Nanobody substitutions against a STAS/SEC14 domain-containing protein

The target was a STAS/SEC14 domain-containing protein from Acidobacteriota, possibly a single domain of it. Its site combined a loop near the N-terminus with a helical surface where leucines lay among charged residues.

Target sequence: MTAGGSSSGKSLDDRLHFIKHKGHAVYLIDFSHCTAKEMLLLLDLVRADVARHAPGSVLTLADFTGAHVDKAVATKIKQVLTLDRPYVKRSAWVGTEGLPHVFYENFKSFSQRDFPTFKTREEAMDWLAAE

Starting nanobody sequence: EVQLLESGGGEVQPGGSLRLSCAASGFTLSNDNMHWYRQAPGKQREWVSTIMDDGDTYYAESVKGRFTISRDNAKNTLYLQMSSLRAEDTAVYYCARLGDVDDGFDVWGQGTLVTVKP

The predicted pose of the binder on its target:
Amino acid sequence: MTAGGSSSGKSLDDRLHFIKHKGHAVYLIDFSHCTAKEMLLLLDLVRADVARHAPGSVLTLADFTGAHVDKAVATKIKQVLTLDRPYVKRSAWVGTEGLPHVFYENFKSFSQRDFPTFKTREEAMDWLAAE
Amino acid sequence: EVQLLESGGGEVQPGGSLRLSCAASGFTLSNDNMHWYRQAPGKQREWVSTIMDDGDTYYAESVKGRFTISRDNAKNTLYLQMSSLRAEDTAVYYCARLGDVDDGFDVWGQGTLVTVKP
């Protein structure tokens, strides 16, 4: 039996996949319009996915447009950002306008990582593909 | 000691059904999000389905409408009911509890093989 809503047994695999951009594989993490519960699940899946790659090899693009980031999600984000650090080469974020600035700064300081923000996914992917 | 043990794999014809079981020990299964993954020969392991600690379920698009994840809390057992099976569902199926910084490490079962005849 699936949870309520119009899309029973919600499919989340379209939210997490690699996109080929200018000869580079970019791992899309699409948090757009996710509930807090969906984000907690996706964060588990992201961590499992990223950890399978060679150290320092993963380019990530995270889209926070309309995402529901409460305290529990923020805590989970910090944990995942820390665990992913050995595997990630660069990360770019979009859709952060609704994210409290203090959360964003805390993610950076806690994980000791940088997450440049961009207006569009295309701009972010261009930056990730630059050497 | 935390352990997961899958069972119920086997050979089945296309369009057939199979129920996989995952017996958990060393923890209460309903307190955690529980996942099924699968790995086909020559391919990377892929996510199949999740049941959250509150009972909400999620499925990969390739299995949605054909597979059902469930649990029996009294038996501390996770299930994957598979129906309308296809050749591309052939894989070793694993159940998993994914850890965090507080719970230590991920726990994976040994896997159970499902073979759907061509």
């Amino acid at each position: 039996m699936t949870a309520g809503g119009s899309s029973s047994g919600k499919s989340l695999d379209d939210r997490l996949h690699f996109i080929k951009h200018k000869g580079h594989a970019v791992y899309l993490i699409d948090f757009s319009h996710c509930t807090a519960k969906e984000m907690l699940l996706l964060l588990d899946l992201v961590r499992a996915d990223v950890a399978r790659h060679a150290p320092g090899s993963v380019l990530t693009l995270a889209d926070f447009t309309g995402a529901h980031v409460d305290k529990a999600v923020a805590t989970k984000i910090k944990q995942v950002l820390t665990l992913d650090r050995p595997y990630v080469k660069r990360s770019a974020w979009v859709g952060t306008e609704g994210l409290p600035h203090v959360f964003y700064e805390n993610f950076k300081s806690f994980s000791q990582r940088d997450f440049p923000t961009f207006k569009t996914r295309e701009e972010a992917m261009d930056w990730l593909a630059a050497e | 000691e935390v352990q997961l043990l899958e069972s119920g794999g086997g050979e089945v014809q296309p369009g057939g059904s199979l129920r996989l079981s995952c017996a958990a020990s060393g923890f209460t299964l309903s307190n955690d999000n529980m996942h099924w993954y699968r790995q086909a020969p020559g391919k990377q392991r892929e996510w199949v389905s999740t049941i959250m600690d509150d009972g909400d379920t999620y499925y990969a698009e390739s299995v949605k409408g054909r597979f059902t994840i469930s649990r029996d809390n009294a038996k501390n057992t996770l299930y994957l009911q598979m129906s309308s099976l296809r050749a591309e569902d052939t894989a070793v199926y694993y159940c998993a509890r994914l850890g965090d910084v507080d719970d230590g490490f991920d726990v994976w079962g040994q896997g159970t093989l499902v073979t759907v005849k061509p």

Residues are numbered sequentially along each chain, not by an antibody scheme, and belong to the nanobody unless marked as the target's. Initially, CDR2 lay against the target's loop, Lys37 and Leu41, while CDR3 met the helices around target Arg47. All structures and binding changes were computed from predicted interfaces, and none was measured. The starting design served as the first lead.

1. Glutamate in place of Asp56, with glycine in place of Tyr58, was predicted to diminish binding greatly. In CDR2, Asp56 had formed a salt bridge with target Lys37, and Tyr58 had rested against target Lys10, Leu12 and Leu41. The mutant could not be placed reliably, and the effects of lengthening the acid and removing the ring could not be separated.

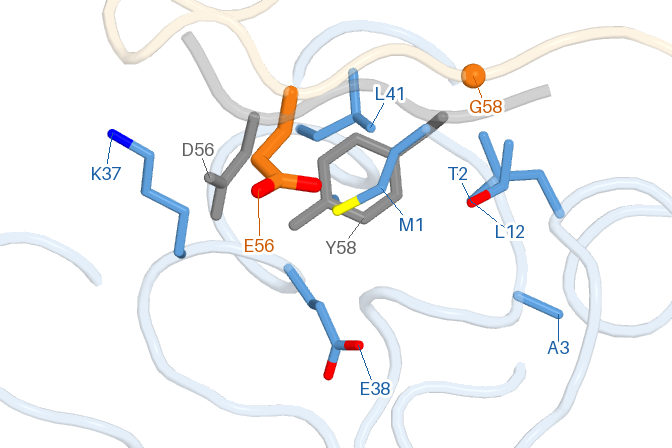
Glutamate in place of Asp56 and glycine in place of Tyr58, with old side chains gray, new ones orange and target residues, including Leu12, Lys37 and Leu41, blue. The close-ups each come from a single predicted structure, whose polar contacts are dashed; some don't hold up in repeat predictions, and the text doesn't count them.

2. The mutant with glutamine in place of Met52 was inferior by the score. This CDR2 methionine had lain against target Lys37 and Leu41, whereas glutamine made a hydrogen bond to that lysine's backbone. The polar bond apparently did not make up for the lost nonpolar contact.

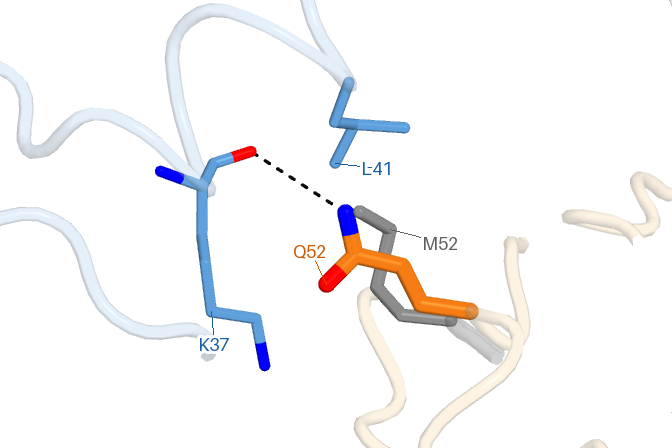
Glutamine in place of Met52, beside target Lys37 and Leu41.

3. For methionine in place of Tyr58, the predicted effect was strongly negative. Methionine still reached target Leu41 but exchanged target Lys10 and Leu12 for Ala3 and Lys37. Tyr59 also left target Gly9, and framework Glu61 lost its hydrogen bond to target Ser11. The broad aromatic ring probably held the target's loop in a way that a flexible chain could not.

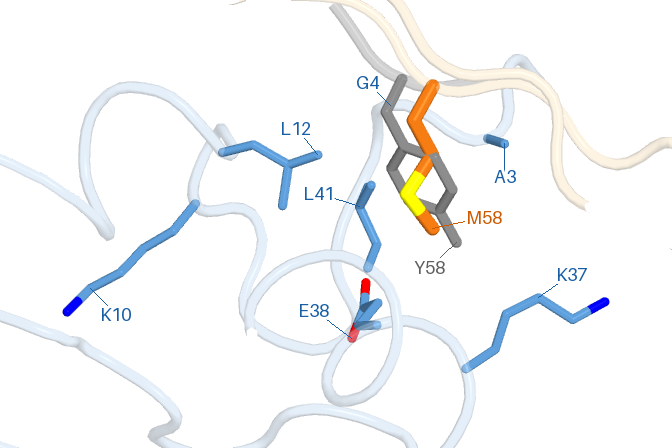
Methionine in place of Tyr58, with target Ala3, Lys10, Leu12, Lys37 and Leu41.

4. Leucines in place of both Thr50 and Tyr58 gave a mutant far inferior by the score. Both original CDR2 residues had touched target Leu41, and no dependable pose emerged without them. Aliphatic side chains were thus not enough to suit this hydrophobic patch, although losing Tyr58 alone might have explained the result.

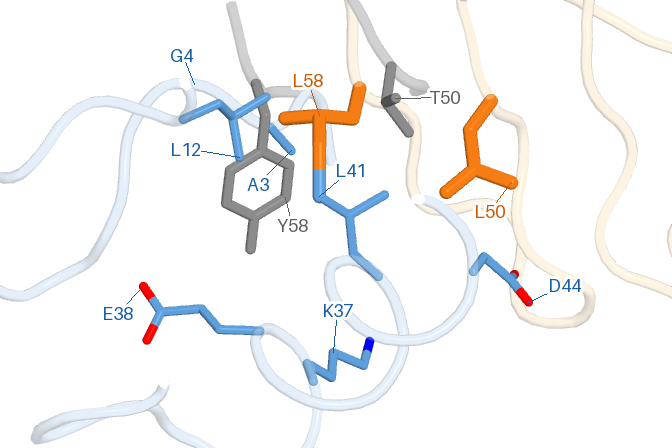
Leucines in place of Thr50 and Tyr58, near target Leu12, Leu41 and Asp44.

5. Methionine in place of His35 and glutamate in place of Asp106 were together predicted to diminish binding sharply. His35 in CDR1 had only grazed target Leu41, Asp44 and Leu45, while Asp106 in CDR3 had formed a salt bridge with target Arg47. Glutamate kept the charge with a longer reach, but the pose was too uncertain to show what either substitution did.

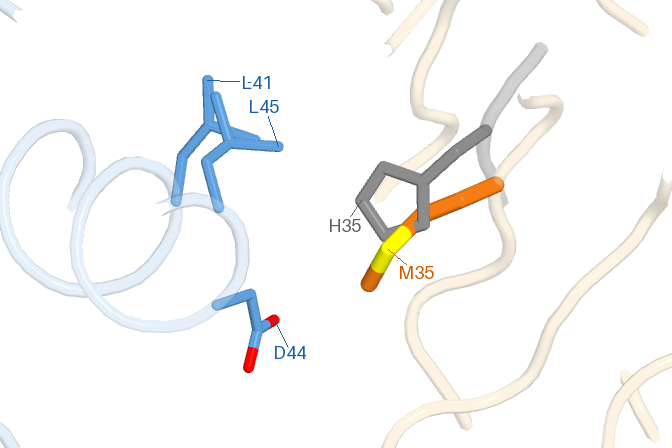
Methionine in place of His35, near target Leu41, Asp44 and Leu45.

6. With glycine in place of Asp54 and glutamate in place of Gly55, the predicted effect was roughly neutral, and the current lead stayed. The salt bridge from Asp54 to target Lys37 disappeared, and neither new CDR2 residue made a lasting contact. The pose shifted, bringing Met52 against target Leu40 at the expense of some contacts with the target's loop. That bridge seemed dispensable in this setting.

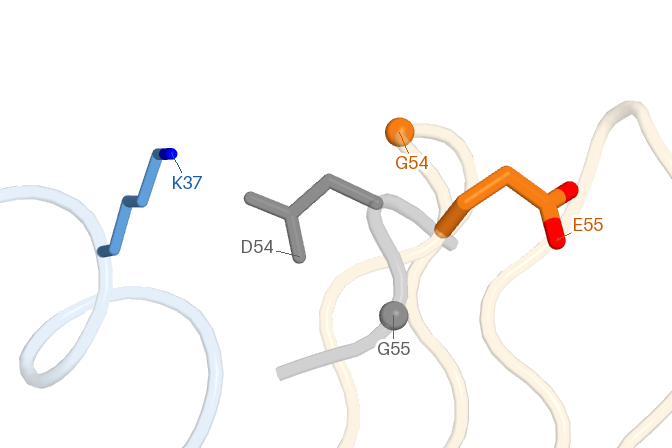
Glycine in place of Asp54 and glutamate in place of Gly55, with target Lys37.

7. Proline in place of Gly99 left predicted binding about unchanged and was not kept. This CDR3 position retained its backbone hydrogen bond to target Arg47. In a shifted pose, Asp100 gained a salt bridge with target Lys76, while Tyr58, Tyr59 and Glu61 lost contacts along the target's loop. The gain and losses may have cancelled.

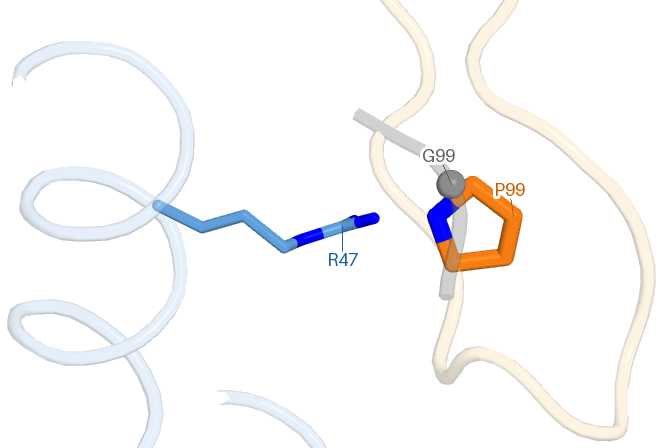
Proline in place of Gly99, beside target Arg47.

8. Glutamine in place of Met52, combined with tryptophan in place of Thr57, was predicted to diminish binding. Gln52 only brushed target Lys37 and Leu41. Also in CDR2, Thr57 had scarcely reached target Gly9 and Lys10, whereas Trp57 lay along target Gly4, Ser6 and Gly9, and Tyr59 gained a hydrogen bond to the target's Ser6 backbone. These additions apparently did not offset the cost of glutamine seen in mutant 2.

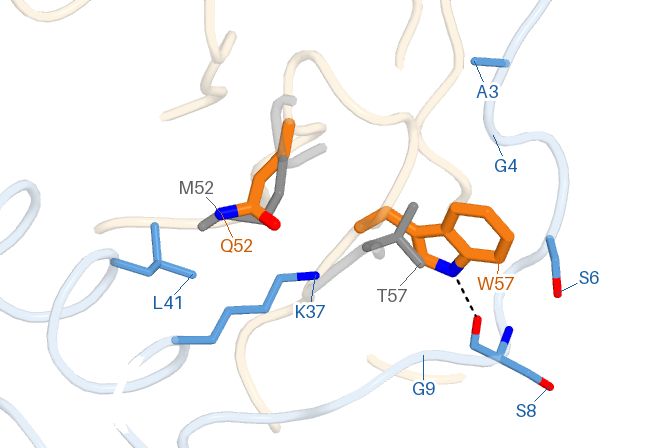
Glutamine in place of Met52 and tryptophan in place of Thr57, with target Gly4, Ser6, Gly9, Lys37 and Leu41.

9. Arginine in place of Asp56 had a strongly negative predicted effect. It replaced an acidic partner of target Lys37 with a long, positively charged side chain. Repulsion and the lost salt bridge were plausible causes, though no trustworthy pose was available to confirm them.

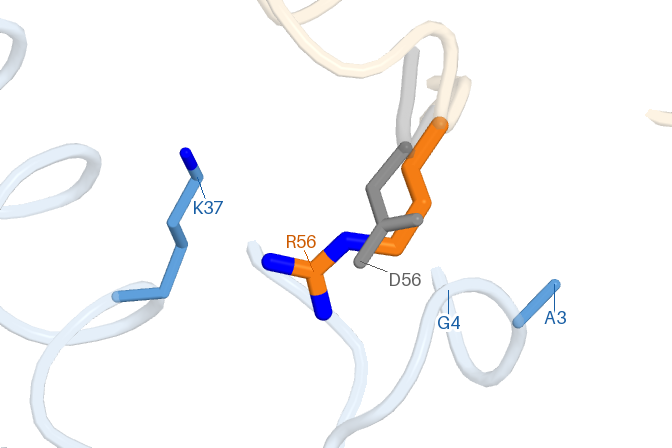
Arginine in place of Asp56, near target Ala3, Gly4 and Lys37.

10. The mutant carrying alanine in place of Asp54 and arginine in place of Asp56 was far inferior by the score. Both acids that had paired with target Lys37 were gone, and the complex could not be modelled with confidence. Since Arg56 alone had been very costly, this said little about alanine.

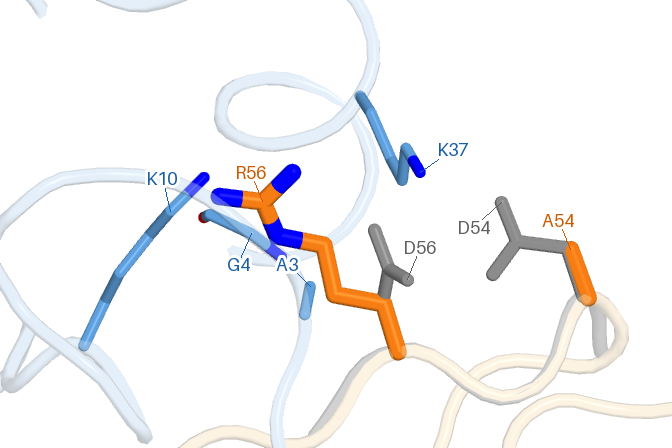
Alanine in place of Asp54 and arginine in place of Asp56, overlaid on the earlier design's pose near target Lys10 and Lys37.

11. Serine in place of Val101 was predicted to boost binding, and this mutant became the current lead. The CDR3 valine had touched target Gln79 and Leu83, whereas serine had no persistent partner. The contacts did not explain the gain, though a small polar residue may have suited a position open to solvent.

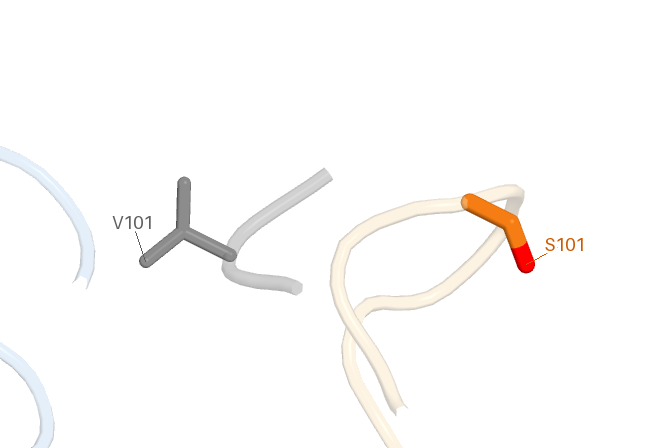
Serine in place of Val101, with the earlier binder overlaid on the mutant's pose and no target residue close enough to draw.

12. Tryptophan in place of Gly99 was superior by the score and joined Ser101 in the current lead. In the preceding lead, glycine had only skimmed target Asp44 and Arg47. The indole spread across target Arg47, Lys76, Gln79, Val80 and Leu83, and the pose shifted so that Asn33 and His35 of CDR1 formed hydrogen bonds with target Asp44. The large ring probably helped by covering nonpolar surface, including the carbon stems of long polar side chains.

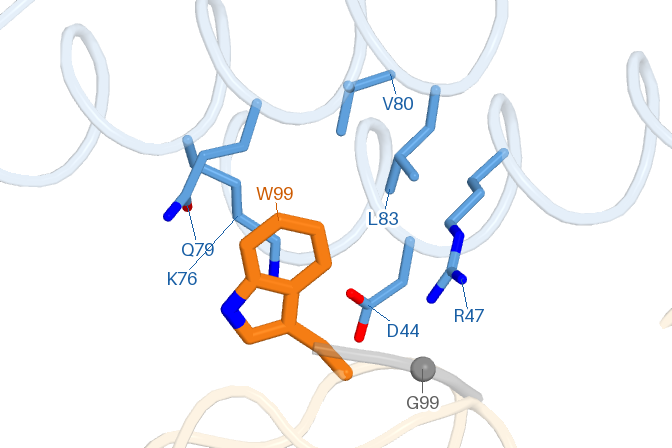
Tryptophan in place of Gly99, with target Arg47, Lys76, Gln79, Val80 and Leu83.

13. The predicted effect of isoleucine in place of Ser101 was negative. Unlike serine, isoleucine reached target Gln79. The pose moved, adding hydrogen bonds from Thr57 to the target's loop but breaking those from Asn33 and His35 to target Asp44. As with valine, a branched hydrophobic residue seemed less suitable here than serine, despite touching the target.

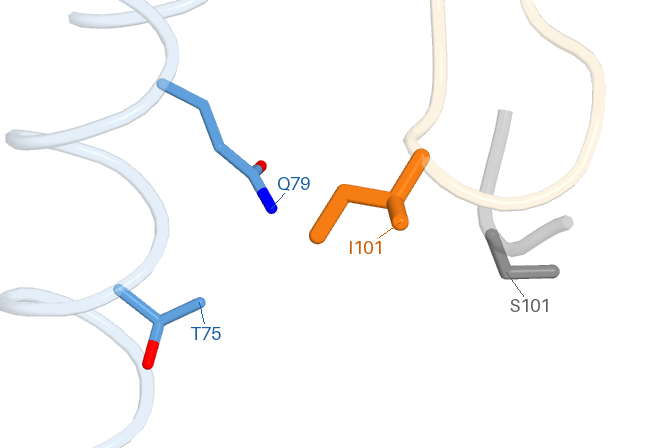
Isoleucine in place of Ser101, near target Thr75 and Gln79.

14. Tyrosine in place of Asp32 and tryptophan in place of Thr57 were jointly predicted to boost binding, and both entered the current lead. Position 32 in CDR1 had no stable target contact before or after. Thr57 had also lacked one, but Trp57 settled against target Gly9 and made a main-chain hydrogen bond with target Lys10. As the pose shifted, Tyr59 gained the same kinds of contact, Met52 regained target Lys37, and CDR1 lost its bonds to target Asp44. A closer fit to the target's loop may have explained the gain, but neither substitution was tested alone.

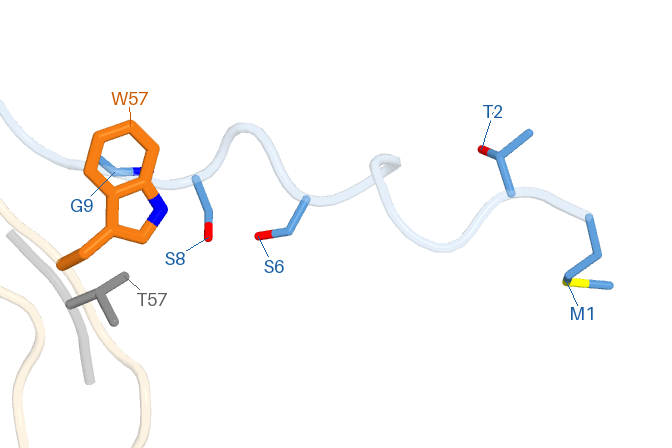
Tryptophan in place of Thr57, near target Ser6, Ser8 and Gly9.

15. Tryptophan in place of Thr50 made the mutant far inferior to the current lead by the score. Threonine had sat against target Leu41, and no reliable pose was found with the indole. Space there was probably limited, a reading also consistent with the leucine in mutant 4.

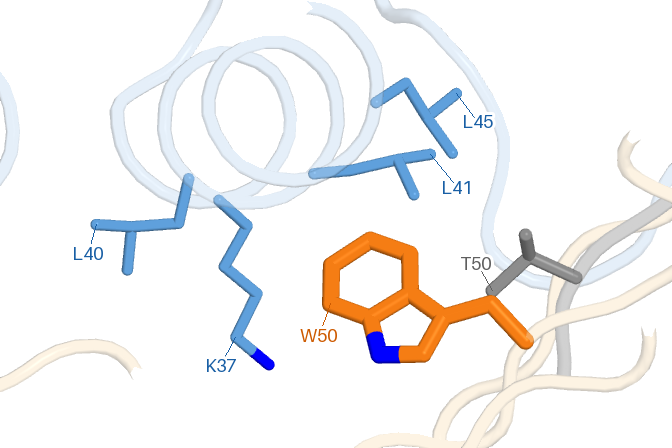
Tryptophan in place of Thr50, with target Lys37, Leu40, Leu41 and Leu45.

16. Glycine in place of Asp54, with leucine in place of Trp99, was predicted to diminish binding severely. Leucine kept contact with target Arg47 but no longer reached target Gln79 or Leu83. Target Lys37 lost both its salt bridge to Asp54 and its contact with Met52. Because Gly54 had been tolerated in mutant 6, losing the indole was the likelier cause, though the different backgrounds left this uncertain.

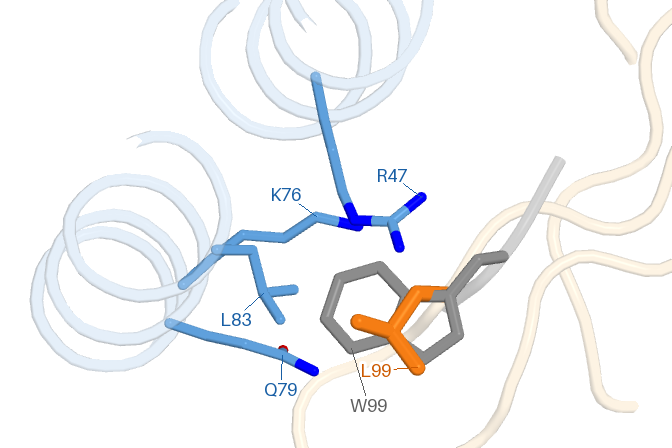
Leucine in place of Trp99, with target Arg47, Lys76, Gln79 and Leu83.

The best design overall was mutant 14, carrying Tyr32, Trp57, Trp99 and Ser101. It was far superior to the starting nanobody by the score, and its interface was predicted with confidence.

Final sequence: EVQLLESGGGEVQPGGSLRLSCAASGFTLSNYNMHWYRQAPGKQREWVSTIMDDGDWYYAESVKGRFTISRDNAKNTLYLQMSSLRAEDTAVYYCARLWDSDDGFDVWGQGTLVTVKP

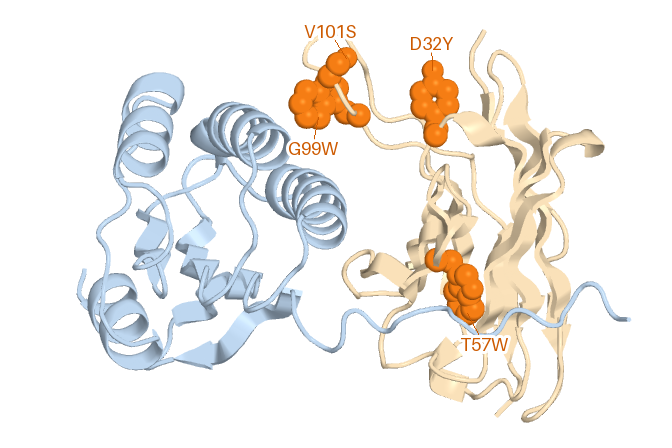
The whole final complex, with the target pale blue, the nanobody pale orange and side chains that differ from the start as orange spheres.

For this target, the predictions favored a CDR2 with compact Thr50, nonpolar Met52 and aromatic Tyr58 around target Leu41, and an acid at position 56 facing target Lys37. The acid at 54 appeared less essential. Trp57 and Tyr59 lined the target's loop through side-chain contact and backbone hydrogen bonds, although Trp57 was favored only in company with Tyr32. In CDR3, the predictions favored a large aromatic residue at 99, spanning target Arg47, Gln79 and Leu83, and a small polar one at 101. Asp106 paired with target Arg47, and framework Trp47 covered target Leu12 and Leu45, but neither was probed alone. The predictions argued against great bulk at 50, glutamine at 52, positive charge at 56, loss of the ring at 58 and branched hydrophobic residues at 101.